# Fitting an antibody to a halobacterial output domain

This site poses a mixed chemical problem: hydrophobic side chains lie among charges of both signs, and a binder has to cover the former while finding partners for the latter. The target is a halobacterial output domain-containing protein, possibly just one domain of it, and the binder is an antibody Fv. All structures and effects here come from computation, not from experiment.

Target sequence: MDQFCSIPANPEITESLSPIEFDGETDSFQATYDNTRDSTSLAIVSVVATALDRAPRSLTPLQSVIETDALDKLATESATGFGTCDNISFEYEGFTITVTSEDVIEANPIEGA

Starting design: VH: QVQLVQSGAEVKKPGASVKVSCKASGYTFKVRSIHWVRQAPGQGLEWMGYIISVLPKPEYNQKFKDRVTMTRDTSTSTVYMELSSLRSEDTAVYYCARIESPLESLSYWGQGTLVTVSS VL: DVVMTQSPLSLPVTLGQPASISCRSSQSLLDSDGDTYLHWFQQRPGQSPRRLIYKASNRDSGVPDRFSGSGSGTDFTLKISRVEAEDVGVYYCSQSLEYPITFGGGTKVEIK

A model of the two together, with the target as the first chain:
Amino acid sequence: MDQFCSIPANPEITESLSPIEFDGETDSFQATYDNTRDSTSLAIVSVVATALDRAPRSLTPLQSVIETDALDKLATESATGFGTCDNISFEYEGFTITVTSEDVIEANPIEGA
Amino acid sequence: QVQLVQSGAEVKKPGASVKVSCKASGYTFKVRSIHWVRQAPGQGLEWMGYIISVLPKPEYNQKFKDRVTMTRDTSTSTVYMELSSLRSEDTAVYYCARIESPLESLSYWGQGTLVTVSS
Amino acid sequence: DVVMTQSPLSLPVTLGQPASISCRSSQSLLDSDGDTYLHWFQQRPGQSPRRLIYKASNRDSGVPDRFSGSGSGTDFTLKISRVEAEDVGVYYCSQSLEYPITFGGGTKVEIK
């Protein structure tokens, strides 16, 4: 039984977000985006909405969990190689969200959430 | 093709519980939610809640939250809806259904399960 | 909760004639994305509901073109241009803009 699948991104929210890849072994979701075309905050909302099979408007506002302007700036600085090379991680909607310097968003379910 | 196949009809007495199953096939079970909708005889449709398989925390219509429990078994691609403390007004056909994201509309429906609550 | 009100409750129609069903929501179903989250379902006697129209005006796959949806905001209409015997059943509008998902009370279409 194939536990891996690719879920089309919602083009109404983000222009550059790749199809969301699901790994049924880890229950994780992953996608790439272009942080010069889409804000990191909107890309994250799109990935999480897809993972929850819900409309983005029905999610907890991301800004209630993290300072979205700061997140967007940090993600841009990480991608340029200046300032930091570290991943950005935080919890949102039952997932641990990771944004890498290679413009990859991962959503991993929080155990016991 | 997408199929939702439900368990058979049930007859229950007031105060009992019923557990209806919905077996899914034709899509990746873990990435799609299953919704439950009921229809009393001669009445309209009433949304009860949903569960998504990747996060096993269901969301319920507040009307039912104290009596309904939705669970899933990913190994059999099956979702369950259990309704407790049954009353005669819970007599209905219970449907499982799947939303087709991003359309956010119930696109695939099970065949329905009649639950009759009578003394 | 978003209240959906349908009219008429019963609609006897002569074969080959048009039918029109109205649905009103207690709040606008237009989202900021420009889409309207209003859907129409058909339930034939003894069967599960079947989606006909999604997002106000889009026919689902396999739905005959005699079915059309229109409207915006809070007022919506489902039309059947020429009723056929197979169109007998109950028609429901539904909104999915906000949870809980809610349905209109239904319109029973029957041949007179």
């Amino acid at each position: 039984m194939d536990q891996f699948c690719s879920i089309p991104a919602n083009p109404e929210i983000t222009e550059s977000l790749s199809p969301i890849e699901f790994d049924g072994e880890t229950d994780s979701f992953q996608a790439t985006y272009d942080n010069t075309r889409d804000s990191t905050s909107l890309a994250i909302v799109s990935v999480v909405a897809t993972a929850l099979d819900r409309a983005p408007r029905s999610l907890t506002p991301l800004q209630s969990v993290i300072e979205t302007d700061a997140l967007d700036k940090l993600a841009t600085e990480s991608a340029t190689g200046f300032g930091t090379c570290d991943n950005i991680s935080f919890e949102y909607e039952g997932f641990t969200i990771t944004v890498t310097s290679e413009d990859v968003i991962e959503a991993n379910p929080i155990e016991g959430a | 093709q997408v199929q939702l196949v439900q368990s058979g009809a049930e007859v229950k007495k007031p105060g009992a519980s019923v557990k209806v199953s919905c077996k899914a096939s034709g899509y990746t079970f873990k990435v799609r939610s299953i919704h439950w909708v009921r229809q009393a005889p001669g009445q309209g449709l009433e949304w009860m809640g949903y569960i998504i398989s990747v996060l096993p925390k269901p969301e319920y219509n507040q009307k039912f939250k104290d009596r309904v429990t939705m669970t899933r078994d990913t190994s059999t691609s099956t979702v369950y809806m259990e309704l407790s403390s049954l009353r005669s007004e819970d007599t209905a056909v219970y449907y499982c259904a799947r939303i087709e994201s991003p359309l956010e509309s119930l696109s695939y429906w099970g065949q329905g399960t009649l639950v009759t609550v009578s003394s | 909760d978003v209240v959906m009100t349908q009219s008429p409750l019963s609609l006897p129609v002569t074969l080959g004639q048009p039918a029109s069903i109205s649905c009103r929501s207690s709040q606008s179903l237009l989202d900021s994305d420009g889409d309207t989250y209003l859907h129409w379902f058909q339930q034939r006697p003894g069967q599960s509901p079947r989606r006909l129209i999604y997002k106000a005006s889009n026919r689902d796959s396999g739905v005959p073109d005699r079915f059309s949806g229109s409207g915006s905001g809070t007022d919506f209409t489902l039309k059947i241009s020429r009723v056929e015997a197979e169109d007998v059943g109950v028609y429901y509008c539904s909104q999915s803009l906000e949870y809980p998902i809610t349905f209109g009370g239904g319109t029973k279409v029957e041949i007179k």

Binder residues carry H: for the heavy chain or L: for the light chain, numbered sequentially along each; target residues have no prefix. Each step is compared with the template, the best design so far.

At the start, H:V31, H:I52, H:V54 and H:L55 cover a hydrophobic patch formed by C5, F22, F29, L52, F95 and P109. H:K30 pairs with D27, H:S33 with D53 and H:E59 with R54.

## CDR-H1 beside D53

Step 1 makes H:S33T and H:E104G, and predicted binding worsens. Threonine keeps serine's side-chain hydrogen bond to D53, but the backbone hydrogen bond disappears, perhaps because the branched side chain shifts the loop. Position H:104 in CDR-H3 has no lasting contact before or after, and L:D33 gains a hydrogen bond to N10. Neither change can be blamed alone, and both are dropped.

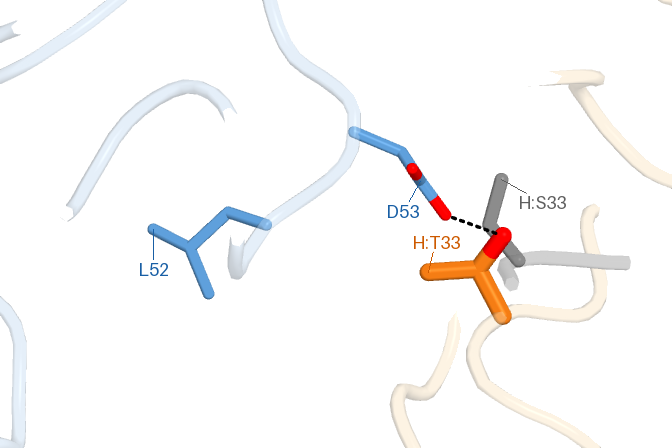
H:S33T beside L52 and D53, with the old side chain gray, the new one orange and target residues blue. Dashes in these pictures mark polar contacts in a single prediction; the description keeps to bonds found in a majority of the models.

Step 2 introduces H:R32V, with which the binder is expected to attach less firmly. Arginine only grazes I7 and D53, yet with valine the model finds no reliable placement. A short nonpolar group is probably a poor neighbour for the aspartate. Arginine stays.

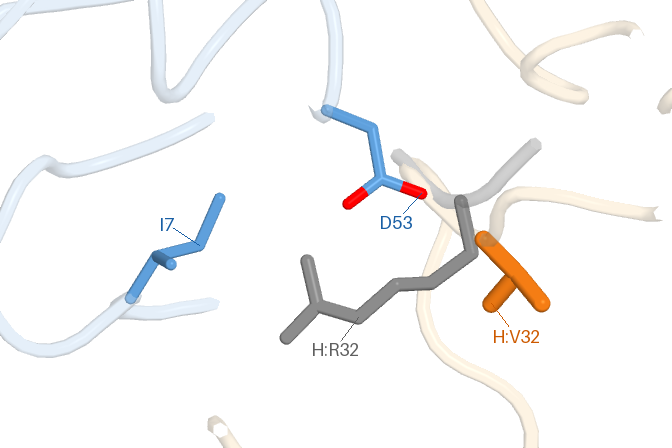
H:R32V near I7 and D53, with the variant laid onto the earlier pose.

Step 3 tries H:R32K, and the predicted effect is an improvement. Lysine forms the salt bridge to D53 that arginine does not, and H:E104 gains a hydrogen bond to the A55 backbone. Both residues are positive, so the placement of the charge seems to matter. H:K32 enters the template.

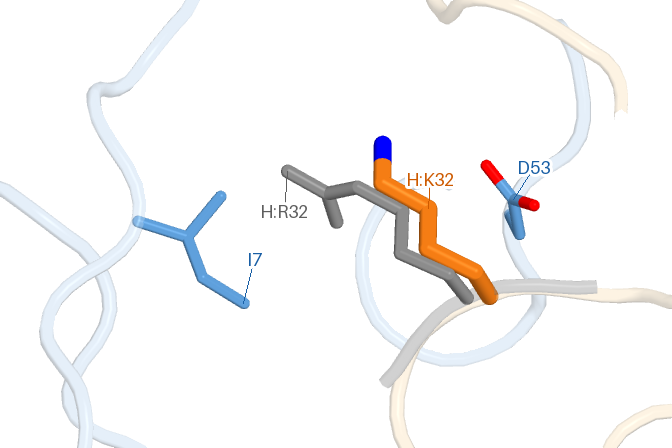
H:R32K near I7 and D53.

## Around R54 and R57

Once step 4 makes H:Y50F and L:S96I, the modelled interaction is severely undermined. In the template, the CDR-H2 tyrosine lies against R54 and hydrogen-bonds to it, while the CDR-L3 serine bonds to R57 through its backbone. Phenylalanine lacks the hydroxyl, and isoleucine may crowd the light-chain loop, but the variant has no dependable pose to separate these explanations. Both changes are dropped.

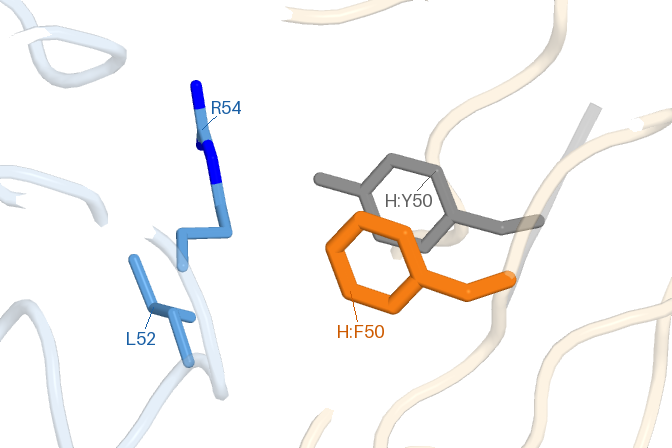
H:Y50F beside L52 and R54.

Step 5 makes H:E59R, and predicted binding falls sharply. The glutamate in CDR-H2 forms a salt bridge with R54. Arginine would put like charges face to face, a plausible reason why no convincing complex emerges. Glutamate stays.

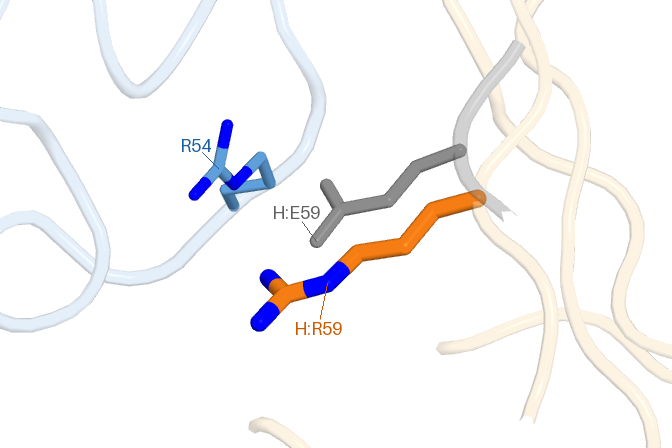
H:E59R opposite R54.

## The hydrophobic patch and its rim

Carrying H:S33N, H:V54I and L:Y37L in step 6, the binder is expected to attach far more firmly. Asparagine keeps the backbone hydrogen bond to D53, and its amide reaches the backbone of L52 and D53. Isoleucine in CDR-H2 extends valine's contact with D27 and F29 to F22, F95 and P109, apparently filling the patch better. Leucine in CDR-L1 only brushes R57, where tyrosine rested against it.

H:T28 also gains a hydrogen bond to the D2 backbone, while the H:E59–R54, H:I52–D53 and H:E104–A55 contacts disappear. The bridge to R54 thus looks dispensable here. The credit cannot be divided, and all three changes enter the template.

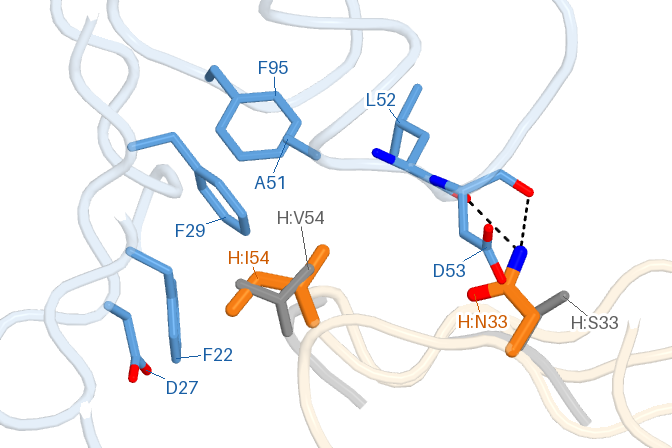
H:V54I and H:S33N among F22, D27, F29, L52, D53 and F95.

Step 7 combines H:T28W, H:F29L and L:L97I, and the predicted effect is a large reduction. In the template, H:T28 nestles against D2, C5 and F22, L:L97 bonds to R57 through its backbone, and H:F29 has no persistent target contact. Tryptophan may be too big for threonine's place, but the variant cannot be positioned reliably and the cause stays open. None is kept.

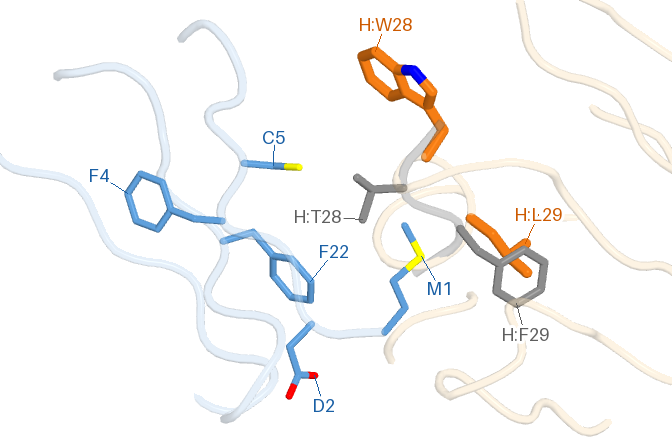
H:T28W and H:F29L near D2, F4, C5 and F22.

Once step 8 makes H:F29I, H:I52V and H:L55I, the modelled interaction is weakened. H:29 still has no regular target contact, and the smaller valine still touches L52. At H:55, isoleucine keeps F95 but trades L52 and P109 for G94. Branching nearer the backbone may fit the patch less well, though the other changes could contribute. The template stands.

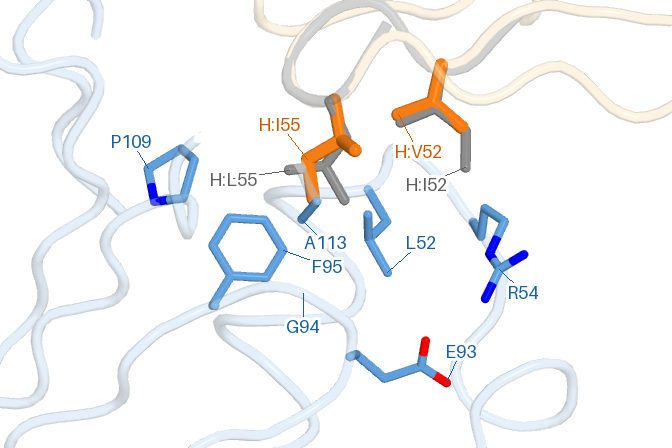
H:L55I and H:I52V near L52, G94, F95 and P109.

Step 9 makes H:I54N, and predicted binding worsens greatly, leaving no trustworthy pose. Isoleucine sits among F22, F29, F95 and P109, where a similarly sized amide would probably shed water without finding enough hydrogen-bond partners. Isoleucine stays.

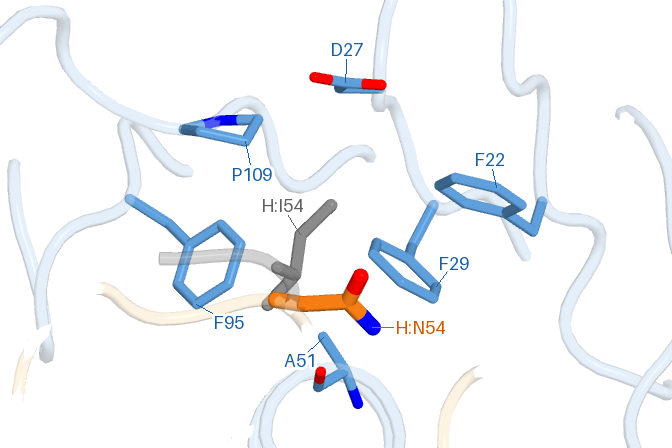
H:I54N among F22, D27, F29, F95 and P109, with the variant laid onto the earlier pose.

With H:N33H and H:I54R in step 10, the binder is expected to hold much less firmly. The model settles on no clear arrangement. Histidine may not reproduce asparagine's bonds to the L52 and D53 backbone, and arginine brings a charge into the aromatic patch, which nearby D27 may be unable to offset. Both are dropped.

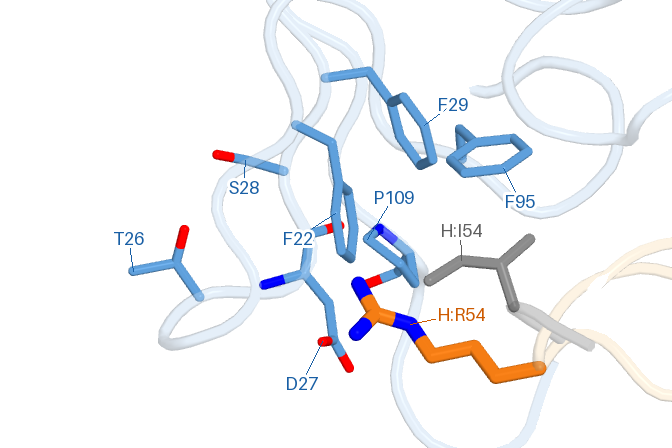
H:I54R near F22, D27, F29 and F95, with the variant laid onto the earlier pose.

Step 11 pairs H:N33K with L:L37V, and the predicted effect is a steep reduction, with the placement uncertain. L:L37 has only slight contact with R57 to lose, so suspicion falls on lysine, though it is not tested alone. Its charge complements D53, but H:33 seems to need a compact hydrogen-bonding group. Neither change is kept.

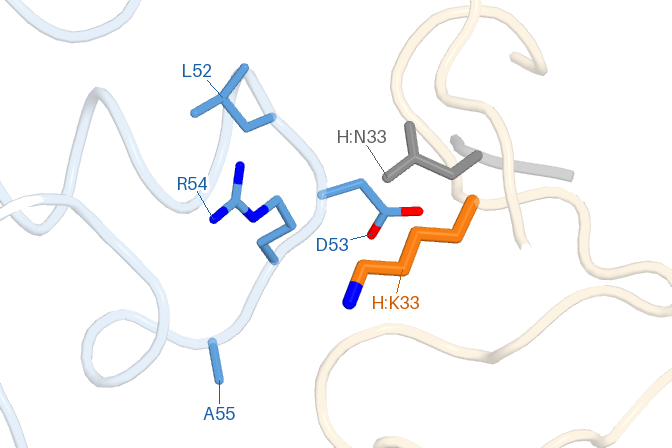
H:N33K near L52, D53, R54 and A55, with the variant laid onto the earlier pose.

## Within the heavy-chain loops

Once step 12 makes H:S53P and H:P56G, the modelled interaction is strengthened. Neither position contacts the target consistently before or after, and H:L55 even loses touch with L52, so contacts do not explain the gain. A rigid proline and a flexible glycine flanking H:I54 and H:L55 may favor a useful CDR-H2 shape. Both enter the template.

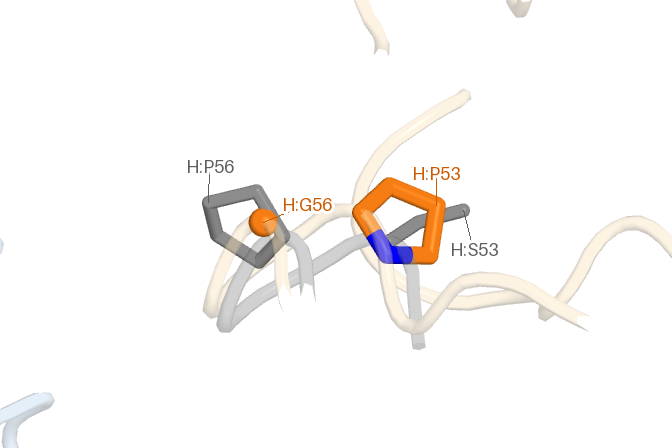
H:S53P and H:P56G, with no target residue close enough to draw.

Step 13 makes H:F29L alone, and predicted binding worsens. Neither side chain engages the target, but neighbouring H:T28 loses C5. The ring probably supports CDR-H1 from within, which may also bear on steps 7 and 8. Phenylalanine stays.

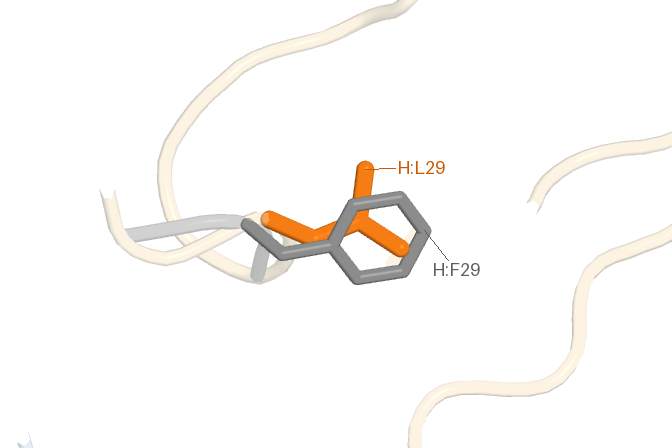
H:F29L, with no target residue close enough to draw.

Carrying H:Y27K in step 14, the binder is expected to attach far less firmly. Tyrosine scarcely meets D2, whereas lysine lies against it and hydrogen-bonds to its backbone, and H:L55 picks up L52 and G94. However, H:T28 loses C5 and F22, and H:V31 loses C5. The new contacts seem to come at the cost of how CDR-H1 sits, and tyrosine stays.

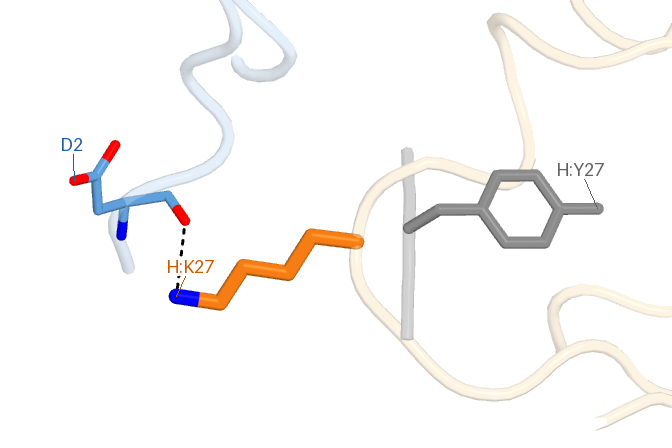
H:Y27K beside D2, with the old binder laid onto the new pose.

## CDR-L1 beside R57

Step 15 tries L:D31V, and the predicted effect is roughly neutral. Aspartate's salt bridge to R57 gives way to a glancing contact, while L:D33 comes to rest against E12. The bridge may be worth little, or its loss may be offset. The template keeps aspartate.

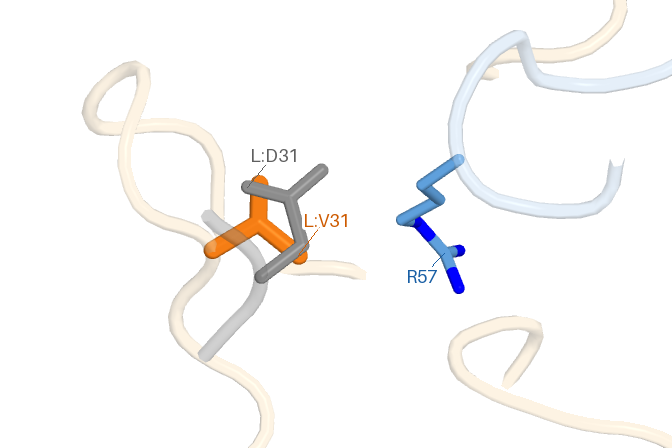
L:D31V beside R57.

## The complex as a whole

The best design is the template from step 12, carrying H:R32K, H:S33N, H:S53P, H:V54I, H:P56G and L:Y37L. It is predicted to bind far better than the start, with a confidently modelled interface.

Final design: VH: QVQLVQSGAEVKKPGASVKVSCKASGYTFKVKNIHWVRQAPGQGLEWMGYIIPILGKPEYNQKFKDRVTMTRDTSTSTVYMELSSLRSEDTAVYYCARIESPLESLSYWGQGTLVTVSS VL: DVVMTQSPLSLPVTLGQPASISCRSSQSLLDSDGDTLLHWFQQRPGQSPRRLIYKASNRDSGVPDRFSGSGSGTDFTLKISRVEAEDVGVYYCSQSLEYPITFGGGTKVEIK

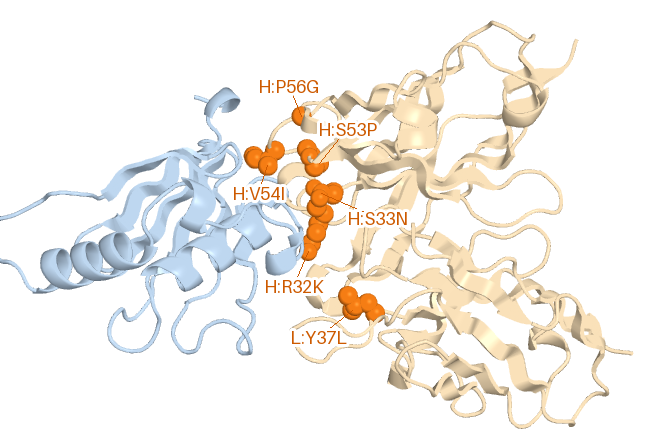
The final complex, with the target pale blue, the binder pale orange and side chains that differ from the start as orange spheres.

## What this target wants

The predictions favor aliphatic side chains over the hydrophobic patch: H:V31, H:I52, H:L55 and especially H:I54, with the small H:T28 against C5 and F22. Around the patch they favor well-placed polar partners, with H:K30 at D27, and H:K32, the compact H:N33 and H:S101 at D53. R57 is met by H:E104, L:D31 and the backbone of L:S96 and L:L97, although the L:D31 bridge appears replaceable.

Loop support seems to matter as well, favoring aromatic rings at H:27 and H:29 and the H:P53/H:G56 pair. The predictions argue against polar or charged groups at H:54, valine at H:32, arginine at H:59 opposite R54 and, less certainly, larger basic side chains at H:33.